Mutations in a minibinder against purine-nucleoside phosphorylase

The target is purine-nucleoside phosphorylase: MPIGHPSNARSSLKPNRPDMKRILVSACLAGLPVRYDGSAKSLAGALMQTWRDEGRLVVVCPEVAAGFSTPRRPAEIQLRRNGRDVLDGTARIRDNAGADVTALFVDGARHALQQALAHGCRYALLADGSPSCGSSFIHDGTFWGVAHDASGVTAALLERHGIRVFAPDGIDELAALIDRDR

The starting binder is: RRRRNFGSPEGRREERERREMMRFLQNTREELLEEVEALEEKGDLSPEERAELEMIKEYIKTTSKYIKELD

Computed backbone of the complex, before any changes:
């Protein structure tokens, strides 16, 4: 299975354009059933299919890369803090049994960053709402379903390194950016 | 308050989830109460520590409200 590129290790340079802008995409949006509850958040539509056919998508699941199973216990950043606070060491992430899973989420975020850098991604399209990938909202740590406007740890790390993160409802803006920089 | 359907598989899952959430909120509240006690015993808090104490106190109020709602 290719990691954002065709799996053919014997292949030469693909006949796609060498300056094509690649997009880091979370695996659940690409259709993989890797969310904490075992579901996918597949984005249907011609745009995603076009980007997939072009070889533009670099697929990552930070939580699976960090060793989390699917399904897994839900987790939230504690105390209404955000992903930046986690990276700075002033916030923790706990699952709904109280286990501290902060280091695993940070490791997953670093894996996602490494993939983005290795493939030259300037953009990411990530599922919203998770303590890792959320970019417009995350939950407040109470498991009460209360959201606040903040980023998860992966989204925050990518943005810290100049990679712009889009939630699914921002896909048209991302497409316009890709088209403008052809 | 909210009616619950305890006789179905969905109802049994909902009750299990309610009990797990109650246990989580209660354990979180106990840990945060201990942290408040430690900060208050320390005294001479920095501005950052004072802000953390106030935020933790507000979070405890919120979790206490949610515990009441689950009851």
């Amino acid at each position: 299975m290719p990691i954002g590129h065709p799996s053919n290790a014997r292949s030469s340079l693909k006949p796609n354009r060498p300056d094509m802008k690649r997009i880091l995409v979370s695996a659940c949006l690409a259709g993989l059933p890797v969310r904490y509850d075992g579901s996918a958040k597949s984005l249907a539509g011609a745009l995603m299919q076009t980007w997939r056919d072009e070889g533009r998508l670099v697929v990552v699941c930070p939580e699976v890369a960090a060793g989390f199973s699917t399904p897994r216990r839900p987790a939230e950043i504690q105390l209404r803090r955000n992903g930046r606070d986690v990276l700075d060491g002033t916030a923790r992430i706990r699952d709904n049994a109280g286990a501290d899973v902060t280091a695993l989420f940070v490791d997953g975020a670093r894996h996602a960053l490494q993939q983005a850098l290795a493939h030259g991604c300037r953009y990411a399209l990530l599922a919203d709402g998770s303590p890792s990938c959320g970019s417009s909202f995350i939950h407040d740590g109470t498991f009460w379903g209360v959201a606040h406007d903040a980023s998860g740890v992966t989204a925050a790390l990518l943005e810290r390194h100049g990679i712009r993160v889009f939630a699914p409802d921002g896909i048209d803006e991302l497409a316009a950016l890709i088209d403008r920089d052809r | 308050r909210r009616r619950r359907n305890f006789g179905s598989p969905e109802g049994r899952r909902e009750e299990r989830e309610r009990r797990e959430m109650m246990r989580f909120l209660q354990n979180t509240r106990e840990e945060l109460l201990e942290e408040v006690e430690a900060l208050e015993e320390k005294g001479d808090l920095s501005p950052e520590e004072r802000a953390e104490l106030e935020m933790i106190k507000e979070y405890i109020k919120t979790t206490s409200k949610y515990i009441k709602e689950l009851d």

Every structure and change in binding described here is a computational prediction, not an experimental observation.

Does the binder mutation pair Y59Q/Y66A tend to improve or spoil binding? Both tyrosines lie on helix 2, with contacts unknown because the starting design has no reliable placement on the target. The pair is predicted to spoil it. This design cannot be placed either, so contacts do not explain the cost of removing the two rings. The start remains the working design.

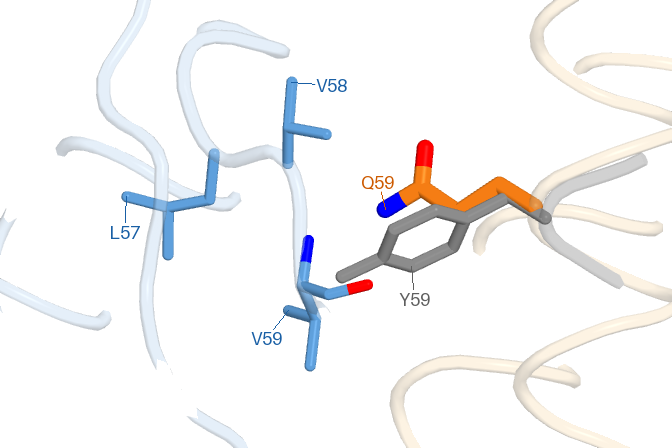
Y59Q with the old binder laid onto the new pose, showing the old side chain in gray, the new in orange and target L57, V58 and V59 in blue. Throughout, dashed lines are the polar contacts of just the one model drawn; the description keeps to bonds found in a majority of the models.

Is S8T/M55E a gain or a loss? Binder S8 lies in a loop and M55 on helix 2, neither with known contacts. It is a predicted gain and becomes the working design. T8 makes no lasting contact, while E55 forms a salt bridge with target R81. That charge pairing plausibly helps settle the binder, though neither mutation is tested alone.

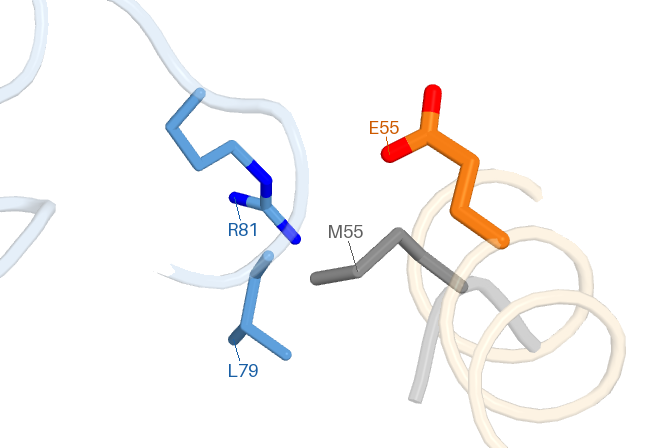
M55E beside target L79 and R81.

Does Y59A outperform the working design? Binder Y59 now hydrogen bonds to the backbone of target L79, D140 and G141, and rests against L79 and T142. No, it is predicted to underperform badly, with no dependable docking. Alanine has neither ring nor hydroxyl, so it probably gives up both the packing and the hydrogen bonds.

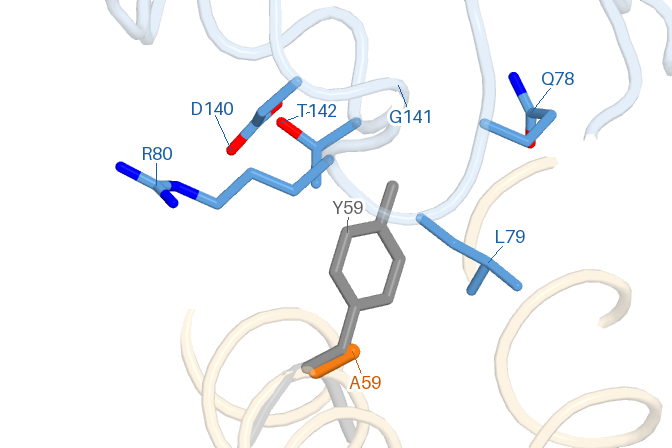
Y59A overlaid on the earlier pose, near target L79, D140, G141 and T142.

Binder L70, at the end of helix 2, lies against target W144. Would L70F improve binding or spoil it? It is expected to spoil it severely, and the binder's position becomes uncertain. Phenylalanine is also hydrophobic, but its larger, flat ring may not fit where leucine meets the tryptophan.

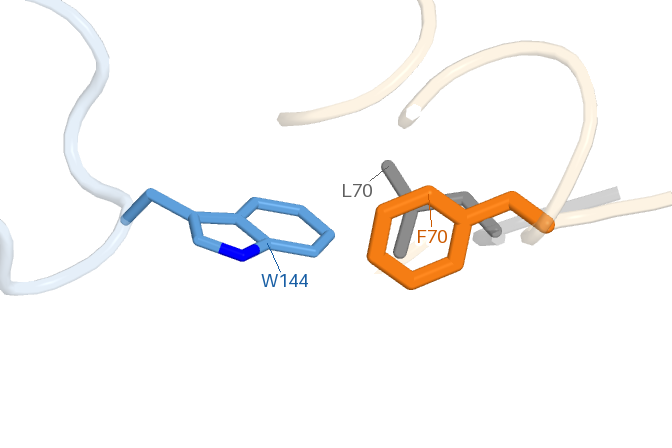
L70F overlaid on the earlier pose, beside target W144.

Would you call Y59V a gain or a loss? It puts a branched hydrophobic residue where the binder's tyrosine touches target L79 and T142 and bonds to the nearby backbone. The computed result is a large loss, without a trustworthy placement. Valine is probably too short to replace the ring, and its side chain cannot hydrogen bond.

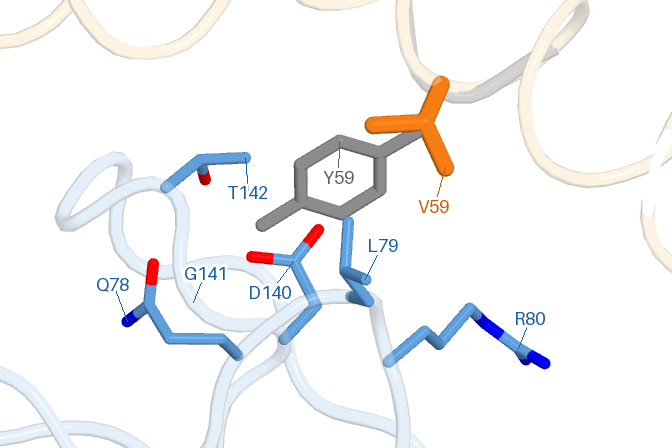
Y59V overlaid on the earlier pose, near target L79, D140, G141 and T142.

Can Y66W/L70W beat the working design? Binder Y66 sits against target T142 and W144, and L70 shares W144. No, predicted binding falls far behind, and no clear complex emerges. Two tryptophans a helical turn apart may crowd this patch, although either could be responsible alone.

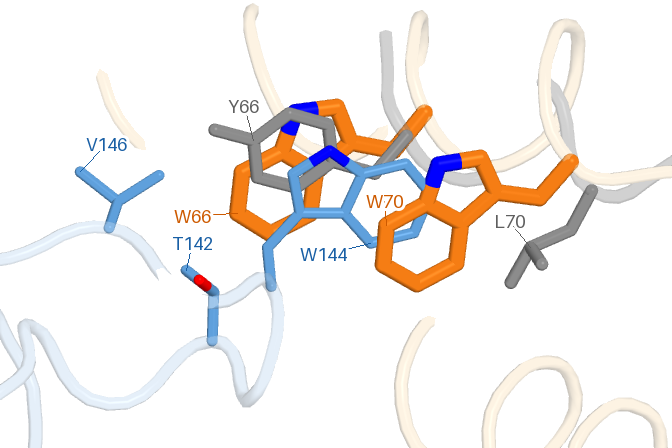
Y66W/L70W overlaid on the earlier pose, with target T142, W144 and V146.

Does Y59F/Y66R tend to help or harm binding? Binder Y59 bonds to the target backbone at L79, D140 and G141, while Y66 leans on target T142 and W144. The pair is predicted to harm it greatly, leaving the docking unresolved. Phenylalanine lacks the hydroxyl at 59, and arginine trades a ring for a flexible, charged chain at 66. Either change could account for the drop.

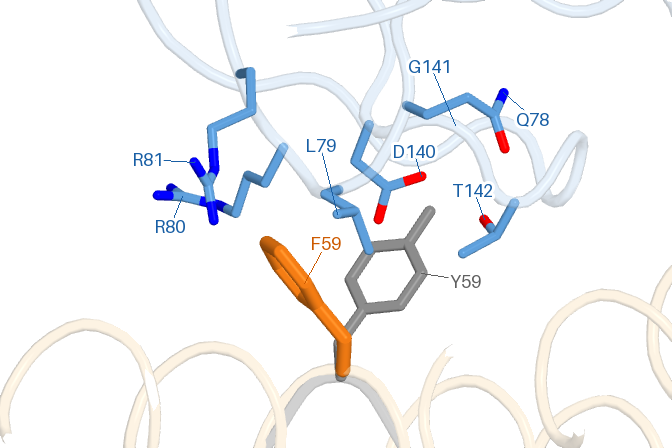
Y59F overlaid on the earlier pose, near target L79, R81, D140, G141 and T142.

On helix 2, binder E52 only brushes target R81, and T63 grazes target T142. Is E52T/T63N a gain or a loss? It is a heavy predicted loss, with no reliable bound arrangement. Such light contacts do not explain so large an effect. Removing a negative charge near R81 may matter, as may asparagine's weak tendency to form a helix.

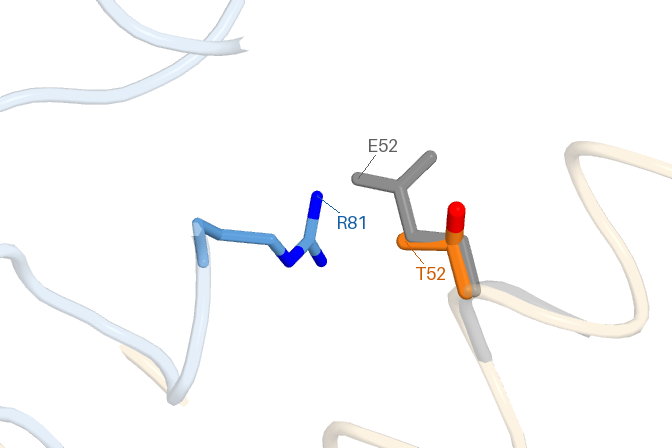
E52T overlaid on the earlier pose, beside target R81.

Does F24M/L32I do better than the working design? On helix 1, binder F24 nestles against target N96, G98 and F143, and L32 meets target L79. No, it is computed to do far worse and cannot be placed with confidence. Methionine lacks the flat aromatic face, and isoleucine branches closer to the backbone than leucine, so either might disturb the fit.

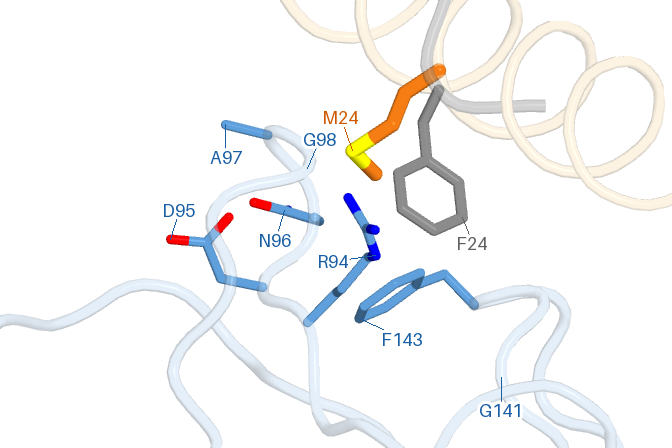
F24M overlaid on the earlier pose, near target N96, G98 and F143.

Is Y59I likely to improve or spoil binding? It exchanges the binder tyrosine spanning target L79, D140, G141 and T142 for a bulky aliphatic residue. It is predicted to spoil it badly, and the pose is again uncertain. Together with alanine and valine, this suggests that hydrophobicity cannot substitute for tyrosine's reach, ring and hydroxyl.

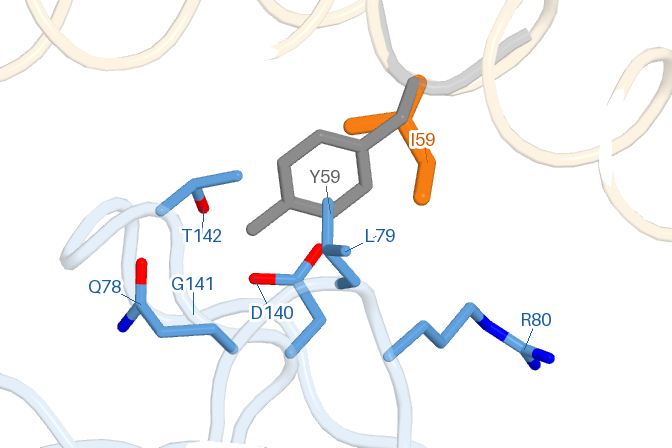
Y59I overlaid on the earlier pose, near target L79, D140, G141 and T142.

Binder M21, on helix 1, presses against target F143 and W144. Would you expect a gain or a loss from M21K? The prediction is a large gain, and the mutation joins S8T/M55E in the working design. K21 only skims those two rings, and the salt bridge between binder E20 and target R73 disappears, so the contacts do not explain the benefit. Perhaps lysine suits a partly exposed position where its charge can reach water.

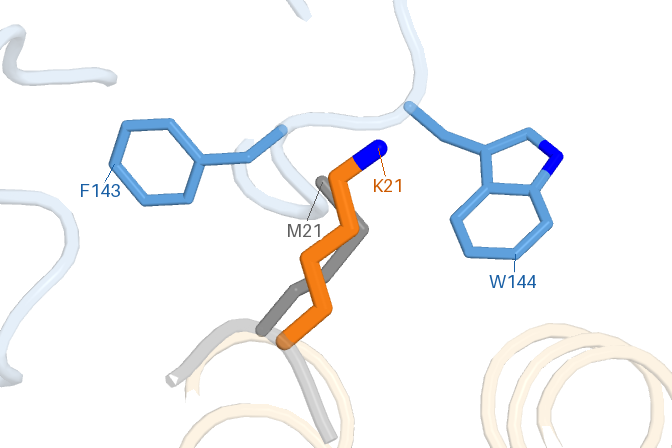
M21K beside target F143 and W144.

Does F24K outperform this new working design? It places lysine where the binder's ring meets target N96, G98 and F143. No, its modelled binding is far poorer, with no credible docking. This site probably needs a broad nonpolar face, and enclosing a charge there would add the cost of stripping away its water.

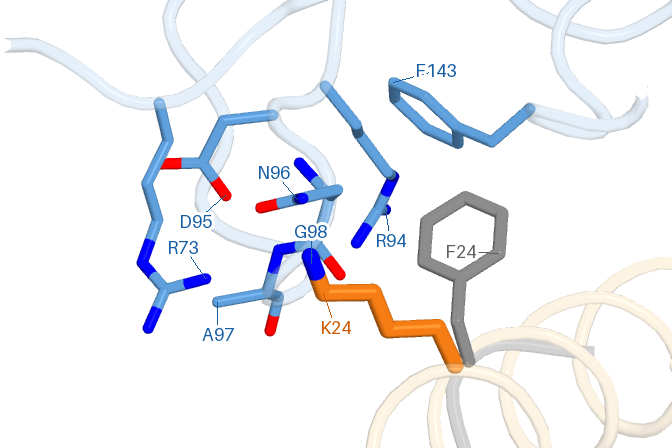
F24K overlaid on the earlier pose, near target R73, N96, G98 and F143.

Would Y66A alone strengthen or weaken binding? It trims the binder ring lying against target T142 and W144 to a methyl group. It is predicted to weaken it sharply, and the binder loses its defined position. Alanine suits a helix well, so lost packing is a likelier cause than a disrupted helix.

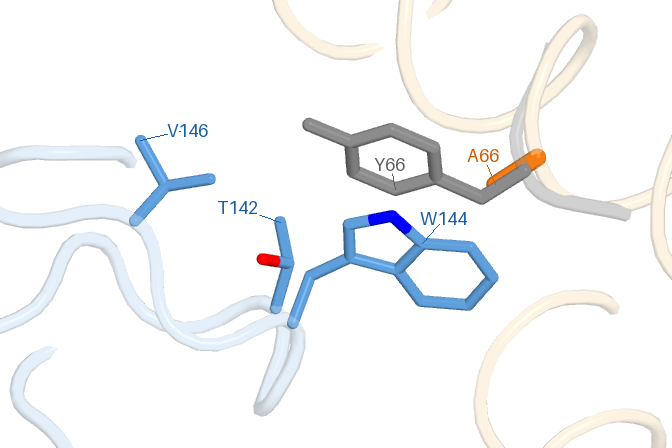
Y66A overlaid on the earlier pose, with target T142, W144 and V146.

Binder L25 reaches the same target pair, T142 and W144, from helix 1. Is L25S a gain or a loss? It is a large computed loss, and the new contacts cannot be trusted. Small, polar serine probably leaves a gap in the hydrophobic surface that the two helices present to W144.

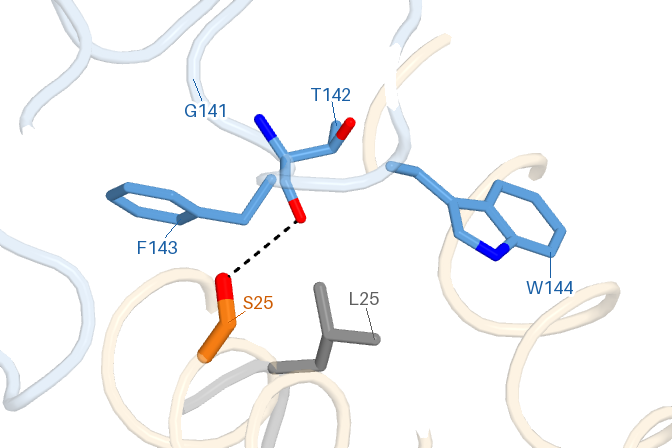
L25S near target G141, T142, F143 and W144.

Can F24I surpass the working design? The binder side chain facing target N96, G98 and F143 stays hydrophobic but changes shape. No, it is predicted to fall far short, without a settled pose. Since isoleucine and lysine both fare poorly here, the flat ring itself seems to matter.

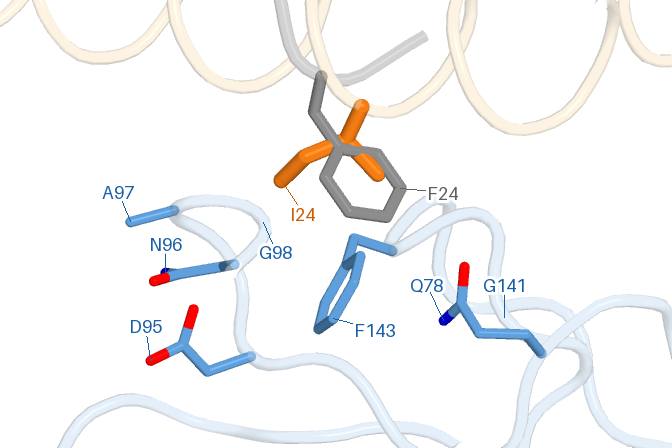
F24I near target Q78, N96, G98 and F143.

Does E31S/E55M tend to improve or spoil binding? Binder E31, on helix 1, forms a salt bridge with target R94, while E55 only lightly touches target R81 in the current working design. The pair is expected to spoil it greatly. S31 has no steady partner, and M55 merely grazes target L79 and R81. Losing two negative charges opposite arginines is the likely cause, though their shares cannot be separated.

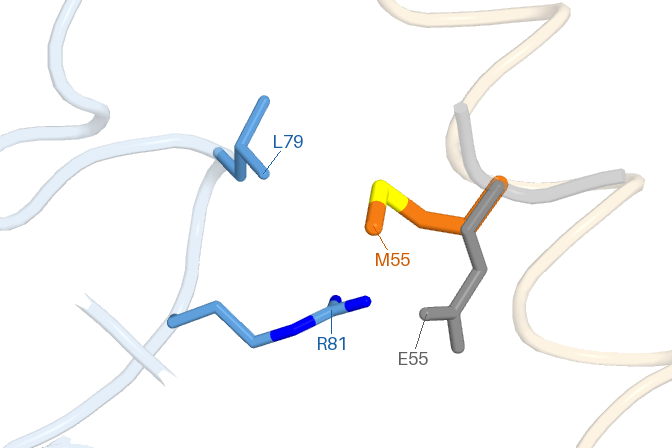
E55M beside target L79 and R81.

Would you judge T63I a gain or a loss? Binder T63, on helix 2, makes only glancing contact with target T142. It is a predicted gain and is carried into the working design. I63 touches T142 just as lightly, so that contact offers no explanation. Isoleucine is more hydrophobic and more at home in a helix than threonine, and may steady the stretch between binder Y59 and Y66.

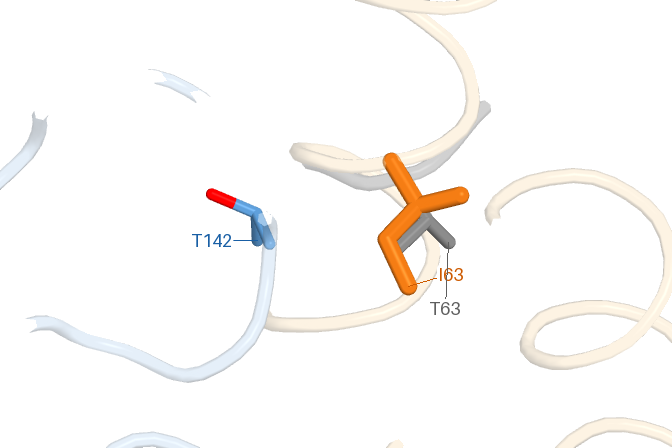
T63I beside target T142.

Does F24I/L70F outperform the working design? Binder F24 rests on target N96, G98 and F143, and L70 on target W144. No, it is predicted to underperform by a wide margin, with no convincing placement. Each mutation is damaging alone in an earlier design, and adding a ring at 70 apparently does not make up for removing one at 24.

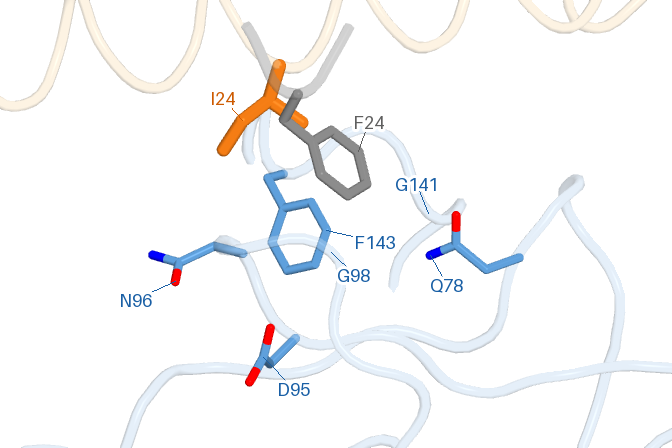
F24I with target D95, N96, G98 and F143.

The best design overall carries S8T/M21K/M55E/T63I. It has a confidently modelled interface and is predicted to bind far better than the start.

Its sequence is: RRRRNFGTPEGRREERERREKMRFLQNTREELLEEVEALEEKGDLSPEERAELEEIKEYIKTISKYIKELD

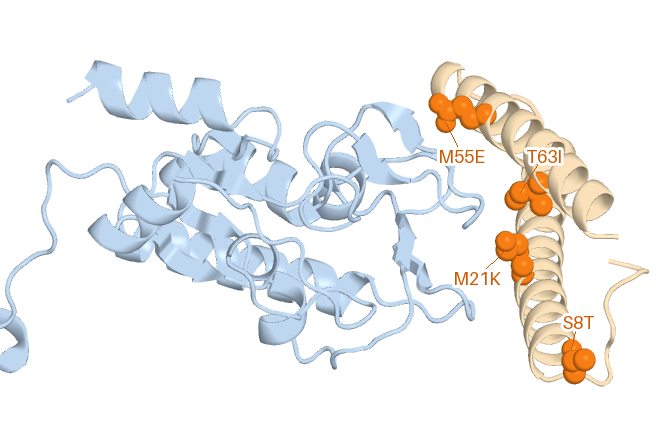
The whole final complex, with the target pale blue, the binder pale orange and side chains that differ from the start as orange spheres.

The predictions favor a binder with closely fitted aromatic and aliphatic side chains on both helices. They call for tyrosine at binder position 59, which lies against target L79 and T142 and hydrogen bonds to the backbone of L79 and D140, and for phenylalanine at 24, facing target N96, G98 and F143. Binder L25, Y66 and L70 gather around target W144, joined by E69, while binder L32 covers target L79.

Around this center, the predictions favor acidic residues opposite the target's arginines, with binder E31 pairing with R94, and E52 and E55 with R81. They also prefer lysine to methionine at binder position 21 and isoleucine to threonine at 63, for reasons the contacts leave open. They argue against replacing the rings at 24, 59 and 66, making 25 small and polar, putting a bulky aromatic at 70, or stripping away the acidic residues that face the arginines.